# Nanobody variants against a Fibrobacter proteic killer suppression protein

Target, the proteic killer suppression protein from Fibrobacter (possibly one domain of it): MHILFEDKKLKKCATDKTYALKTLGQRRAQRYVDRLAQISDAANFESLRGLPGHYHDLVGNRAGQWACDLDQPYRLIFKSTNEGPIAQIVWANERIAKMLEIVDYHG

Starting nanobody, numbered sequentially along the chain: QLQLVESGGGLVQAGGSLRLSCTASGFVLMHGWFRQGPGKEREFVASINGFDGTTYYADSVKGRFTISRDNAKNTLYLQMNSLKSEDTAVYYCATPNSSNSPLANADDAGYWGKGTRVTVSS

Predicted starting complex, target first:
Amino acid sequence: MHILFEDKKLKKCATDKTYALKTLGQRRAQRYVDRLAQISDAANFESLRGLPGHYHDLVGNRAGQWACDLDQPYRLIFKSTNEGPIAQIVWANERIAKMLEIVDYHG
Amino acid sequence: QLQLVESGGGLVQAGGSLRLSCTASGFVLMHGWFRQGPGKEREFVASINGFDGTTYYADSVKGRFTISRDNAKNTLYLQMNSLKSEDTAVYYCATPNSSNSPLANADDAGYWGKGTRVTVSS
């Protein structure tokens, strides 16, 4: 899939190893790049569900967004570029992923 | 969809230099150059990992060509020095089928540019 970045820091972490190590630490930086490689290689959003990393769509106030695991307890949050009604999204047709944020998740 | 656009090709005399550019329409982790000479198959020239900066070169270009990236511009460069007539080819920018690939073979490539022609005259 094609990858976009909402956040300049997330883009810099993907393209500058020194910055990524300082910002995220070694373990999180490596996992982040591994996830970007998985997303880049995936045909569409639906195909992510079969990959290691617990890829899934979110609910509630994050409905329409997706998450995957980084190093515990951190997750990478991303979305498709489809701005239509969430209930009408066919995830097998979504082929552009926009990276939103890394969150500290305790759930 | 990802687009790759090459530029900087042209006619140059042997011993001369050229700098090729390739602009990607989006993020790519691995990026590289291939070439196809007259009557030949597409062959690997050089590749770079955009995250850690690791570079790979074909033996035929080591010491003469330098690959680099400007990550802010999503642009890949190939500085070609000490050009020889056997460097005459259409040069292609490419990204791999698998982002963990070093992109060392044409079969590893998933996306290709349209190419830019380099002619080295004697």

All structures and binding outcomes here are computed predictions, with no laboratory measurements behind them.

## Round 1

What does F27K/N97D do to the starting nanobody, the first reference?

Predicted binding is much weaker, so the reference stays. The binder's F27 lies against target I3, F5, A14 and T15, while N97 only grazes target D41. The variant cannot be placed reliably on the target. A charged lysine probably suits that largely nonpolar patch poorly, and an aspartate near D41 may add repulsion.

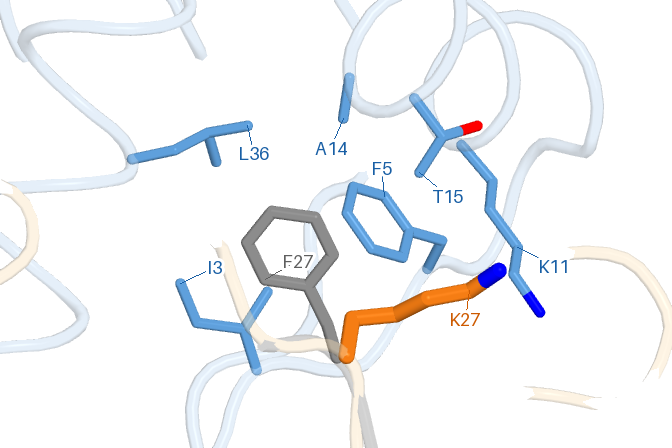
F27K overlaid on the reference pose, with the old side chain gray, the new one orange and target residues including I3, F5, A14 and T15 blue. Throughout, dashed lines are the polar contacts of just the one model drawn; some don't hold up in repeat predictions, and the text doesn't count them.

## Round 2

How does F51Q/D52Q/N97R compare with the reference?

It has far weaker predicted binding. The binder's F51 rests on target A14, K17, A20 and V33, and its backbone hydrogen bonds to that of K17. Binder D52 and N97 make only marginal contact. Losing the phenyl ring is a plausible cause, but three simultaneous changes and no dependable model of the complex leave this unproven.

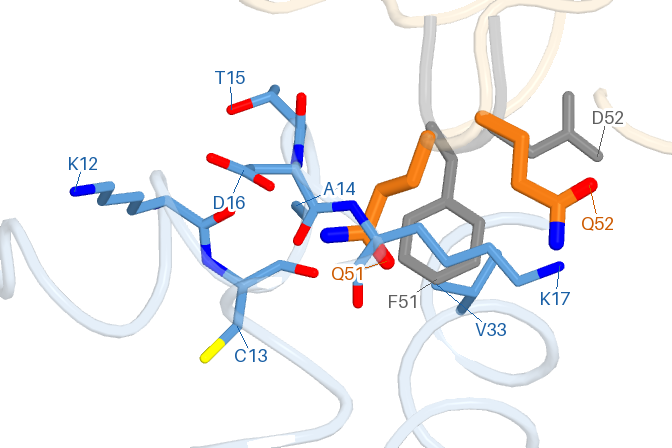
F51Q/D52Q overlaid on the reference pose, near target A14, T15, K17 and V33.

## Round 3

What happens with D52Y/N97R, which leaves F51 in place?

Predicted binding is again much weaker, and no convincing bound arrangement emerges. In the reference, binder D52 just brushes target K17, and N97 brushes target D41. Such light contacts do not explain the loss, although the aspartate's negative charge may help beside the lysine.

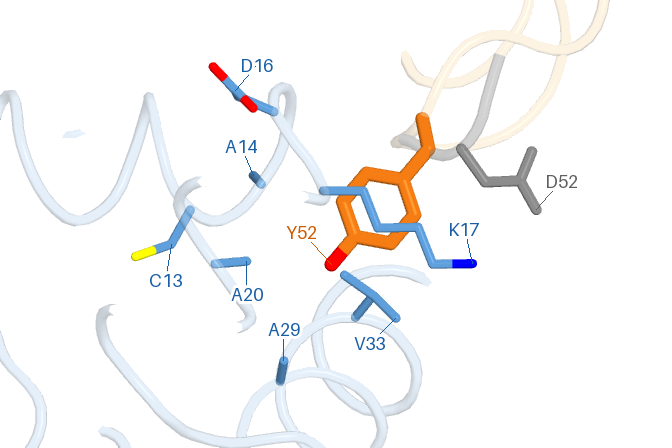
D52Y with target D16, K17 and A20 among the residues shown.

## Round 4

Does H31M/G50W/N100R strengthen or weaken predicted binding?

It makes predicted binding much stronger, and this variant becomes the reference. Where binder N100 hardly reaches target A37, R100 forms a salt bridge with target D34. The large ring of W50 lies against target T15, which glycine scarcely touches. Position 31 has no consistent target contact before or after.

Elsewhere, binder L29 gains contact with target A37, and F51 with target T15 and D16. The charge pair and the added packing may both contribute, but no single change can take the credit.

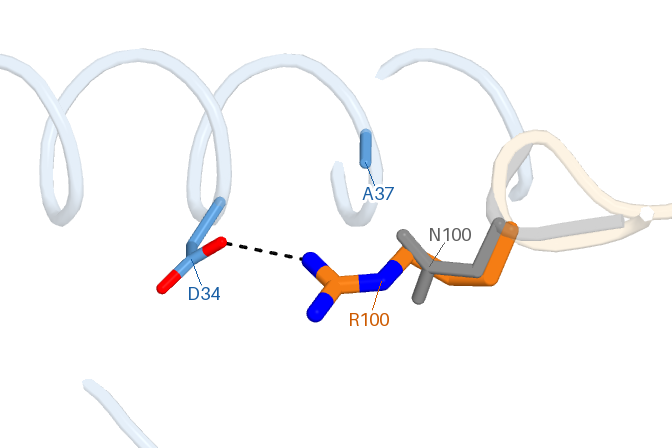
N100R with target D34 and A37.

## Round 5

With those three changes carried forward, what is the effect of S98R/R100M?

Predicted binding is about the same, and the reference is kept. Binder position 98 only skims target D41 as either serine or arginine. M100 gives up the salt bridge to target D34 and rests on target A37 instead. The salt bridge thus seems dispensable here, perhaps because methionine's packing or R98 compensates.

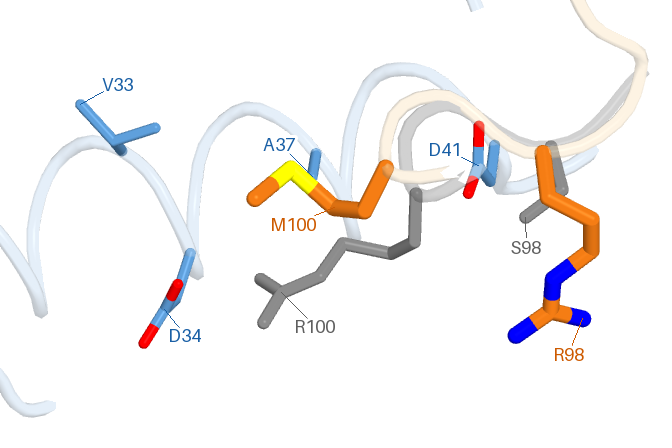
R100M and S98R with target V33, D34, A37 and D41.

## Round 6

How does the nanobody fare with F51Q/S99G?

Its predicted binding is far weaker, and its position on the target becomes uncertain. In the reference, binder F51 covers target A14 through K17, plus A20 and V33. Binder S99 sits against target A37 and hydrogen bonds to S40 and D41. Glutamine replaces a nonpolar ring with a polar amide, while glycine removes a hydroxyl and adds flexibility, so either could be costly.

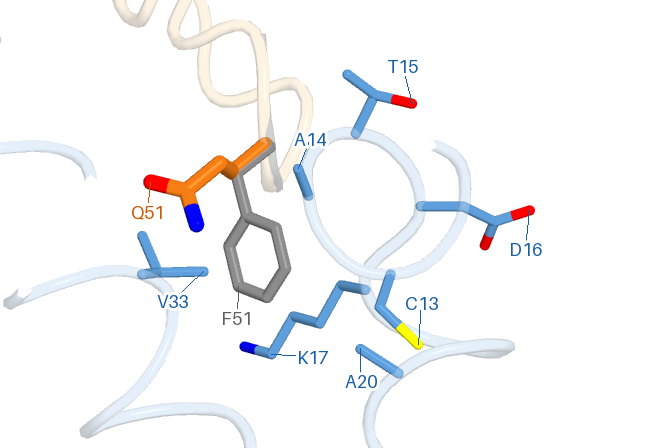
F51Q overlaid on the reference pose, near target A14, K17, A20 and V33.

## Round 7

F27I/R100K keeps one side chain hydrophobic and the other positive, so what follows?

Much weaker predicted binding follows, with no trustworthy pose. The reference's F27 contacts target I3, F5, A14, T15 and L36, bridging a strand and nearby helices. Shorter, branched isoleucine may be unable to span them. Lysine could in principle still pair with target D34, and round 5 tolerates losing that pair, so F27I is the likelier cause.

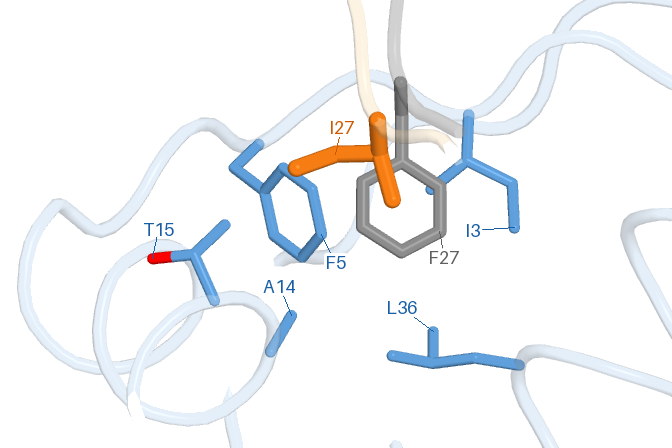
F27I with target I3, F5, A14, T15 and L36.

## Round 8

Where does F27Y/F51I/S98Y stand against the reference?

Its predicted binding is far weaker. Both of the binder's broadly contacting phenylalanines change: position 27 gains a hydroxyl at the patch around target I3 and F5, and position 51 loses its ring near target A20 and V33. Tyrosine also adds bulk at 98, on the fringe of target D41. The complex is too uncertain to show which matters most.

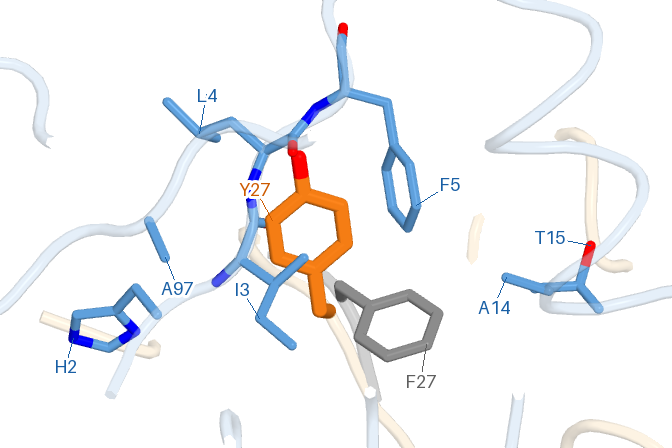
F27Y overlaid on the reference pose, near target I3, F5, A14 and T15.

## Round 9

What if phenylalanine and leucine trade places, as in F27L/L29F?

The swap leaves predicted binding much weaker. Binder L27 still reaches target I3, F5 and L36 but loses A14 and T15. At 29, phenylalanine extends leucine's contact with target A37 to include L36 and S40. The broader contact there apparently cannot make up for an incompletely filled patch at 27.

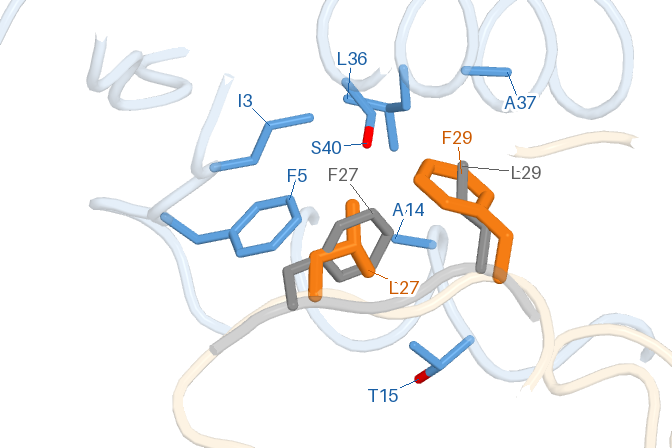
F27L/L29F with target I3, F5, A14, T15, L36, A37 and S40.

## Round 10

What comes of L29A/D52Y/S99K?

Predicted binding is far weaker, and the model settles on no clear complex. Alanine shortens the binder side chain resting on target A37, and tyrosine replaces an aspartate that now lies against target K17. Although K99 complements target D41 in charge, it may be too long for the place where serine hydrogen bonds. Any of these could contribute.

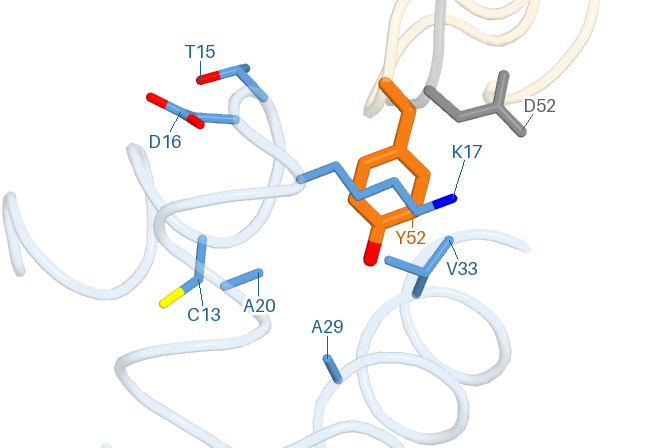
D52Y near target T15, D16, K17 and A20.

## Round 11

How does S98R/A104V affect the design?

Predicted binding is stronger, and both changes enter the new reference. The contacts do not explain why: binder position 98 still only grazes target D41, and 104 has no persistent target contact in either form. Arginine might offer longer-range attraction to D41, or valine might steady the binder's loop. S98R brings no net gain alongside R100M in round 5, so its own share is unclear.

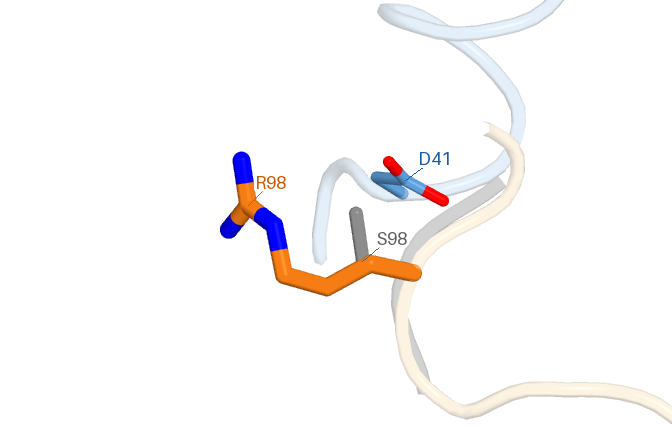
S98R with target D41.

## Round 12

Starting from this reference, what does F51Y/D52R do?

It yields much weaker predicted binding. Binder Y51 preserves the contacts of phenylalanine, including the backbone hydrogen bond to target K17. R52, however, puts a positive charge close to that lysine, where the reference has a negative one. Repulsion is the most natural reading.

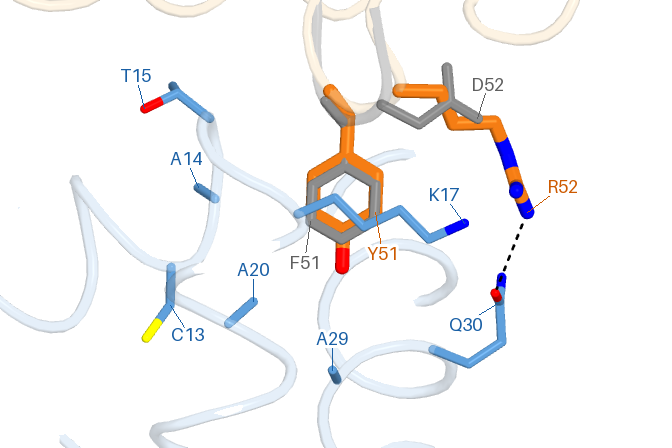
F51Y/D52R near target A14, T15, K17, A20 and Q30.

## Round 13

What is the result of the smaller hydrophobic side chains in W50F/F51L?

The result is far weaker predicted binding. Binder F50 scarcely reaches target T15, on which tryptophan rests. L51 keeps target T15, D16, K17 and V33 but loses A14, A20 and the backbone hydrogen bond. Binder F27 also loses touch with T15, suggesting that the larger rings help seat neighbouring parts of the interface.

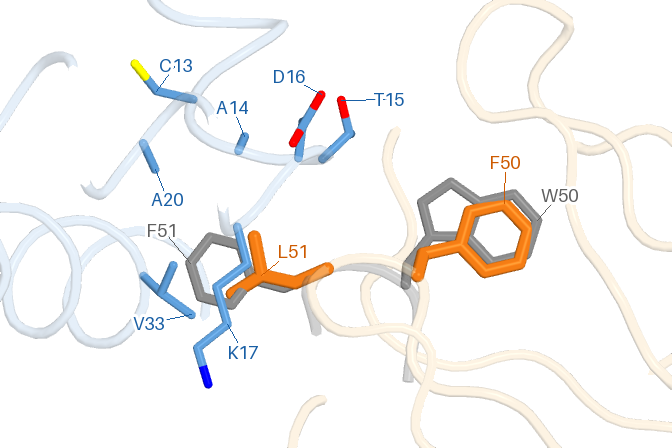
W50F/F51L near target A14, T15, K17, A20 and V33.

## Round 14

How does predicted binding respond to D52G/R98K?

It becomes much weaker, and no reliable placement is found. Glycine removes the binder's acidic side chain beside target K17 and may loosen the loop carrying F51. Lysine retains the charge at 98, which hardly meets target D41 in the reference. D52G is therefore the likelier cause, though it is not isolated.

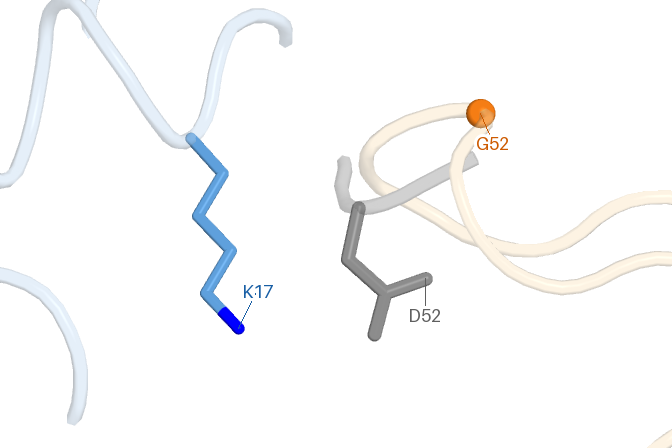
D52G overlaid on the reference pose, with target K17.

## Round 15

Both positions stay hydrophobic in F27M/L29I, so how does it compare?

Predicted binding is far weaker, with the bound arrangement unresolved. Flexible methionine lacks the flat face that binder F27 presents to the patch around target I3 and F5. Isoleucine at 29 branches closer to the backbone than leucine, possibly altering the fit against target A37. Hydrophobicity alone seems insufficient.

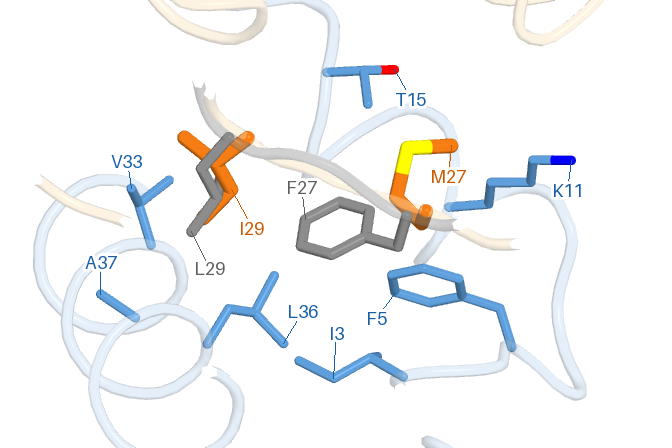
F27M/L29I near target I3, F5, T15, L36 and A37.

## Round 16

What does the combination L29F/F51Y/S99A bring?

Predicted binding is essentially unchanged, so the reference stands. Binder F29 spreads from target A37 onto L36 and S40, while F27 loses its contact with L36. Y51 again keeps the contacts of phenylalanine. A99 loses serine's side-chain hydrogen bonds to target S40 and D41, yet retains the packing on A37 and the backbone hydrogen bond to D41.

Small size may thus matter more than the hydroxyl at 99. The tolerance of F29 and Y51 also points toward F27L and D52R as the main liabilities in rounds 9 and 12, although gains and losses could be cancelling here.

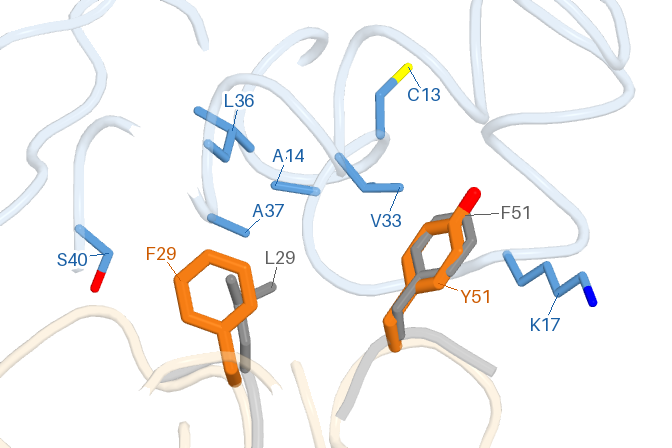
F51Y and L29F near target A14, K17, V33, L36, A37 and S40.

## Round 17

How does F27L/L29I/S99T turn out?

This variant has much weaker predicted binding and no well-defined pose. Leucine at binder position 27 misses target A14 and T15 in round 9 and may do so again. Isoleucine and threonine both branch next to the backbone, which could crowd target A37, where binder L29 and S99 both rest.

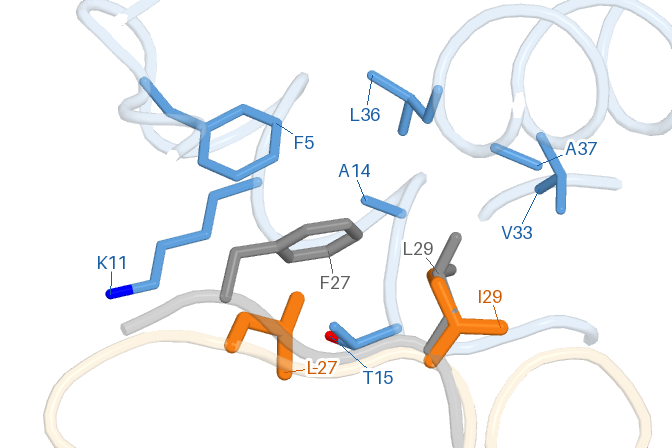
F27L/L29I overlaid on the reference pose, near target F5, A14, T15, L36 and A37.

## Round 18

With F27 retained, what happens under L29V/R98Q/S99T?

Predicted binding is far weaker, and the complex cannot be modelled with confidence. Valine shortens the binder's reach toward target A37, and glutamine removes a positive charge near target D41. Threonine keeps a hydroxyl, but its extra methyl may not fit beside target A37, S40 and D41. These effects cannot be separated.

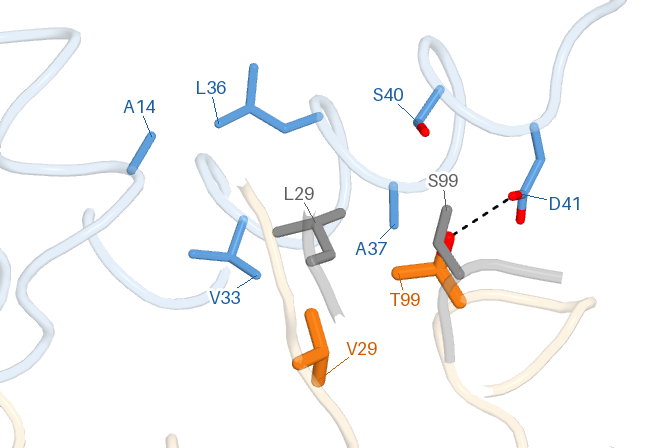
S99T and L29V near target V33, L36, A37, S40 and D41.

## What the predictions favor

The best design is the reference from round 11. It carries H31M/G50W/S98R/N100R/A104V, and its predicted binding is much stronger than that of the start, with a confidently modelled interface.

Its sequence: QLQLVESGGGLVQAGGSLRLSCTASGFVLMMGWFRQGPGKEREFVASINWFDGTTYYADSVKGRFTISRDNAKNTLYLQMNSLKSEDTAVYYCATPNRSRSPLVNADDAGYWGKGTRVTVSS

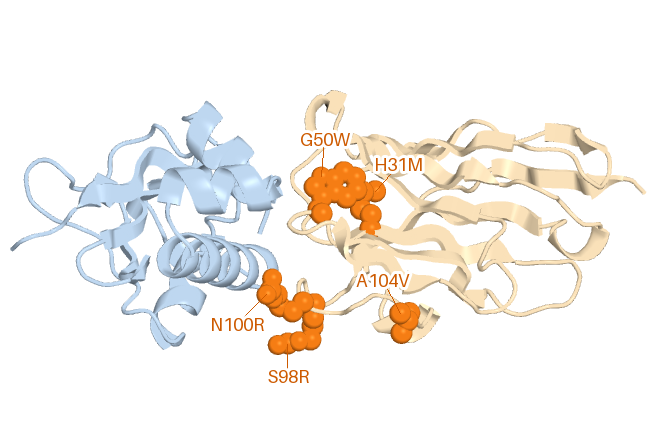
The final complex, with the target pale blue, the binder pale orange and side chains that differ from the start as orange spheres.

The predictions favor two aromatic anchors on the binder. Phenylalanine at 27 covers target I3, F5, A14, T15 and L36. Phenylalanine at 51, where tyrosine also seems acceptable, covers target A14 through K17, A20 and V33, and makes a backbone hydrogen bond to K17. Binder W50 and N71 both lie against target T15, with N71 hydrogen bonding to its backbone, and an acidic D52 complements target K17.

Along the target helix from D34 to D41, they favor leucine or possibly phenylalanine at binder position 29, and a small residue such as serine or alanine at 99. Arginine at 100 pairs with target D34, though methionine is tolerated alongside R98. Binder M31, R98 and V104 accompany gains without a clear contact role.

Variants with nonaromatic residues at 27 or 51, a replacement for D52, or glycine, threonine or lysine at 99 all have much weaker predicted binding. Because each carries several changes, the individual causes are inferred, but the predictions favor avoiding these substitutions, including any that sets a positive charge beside target K17.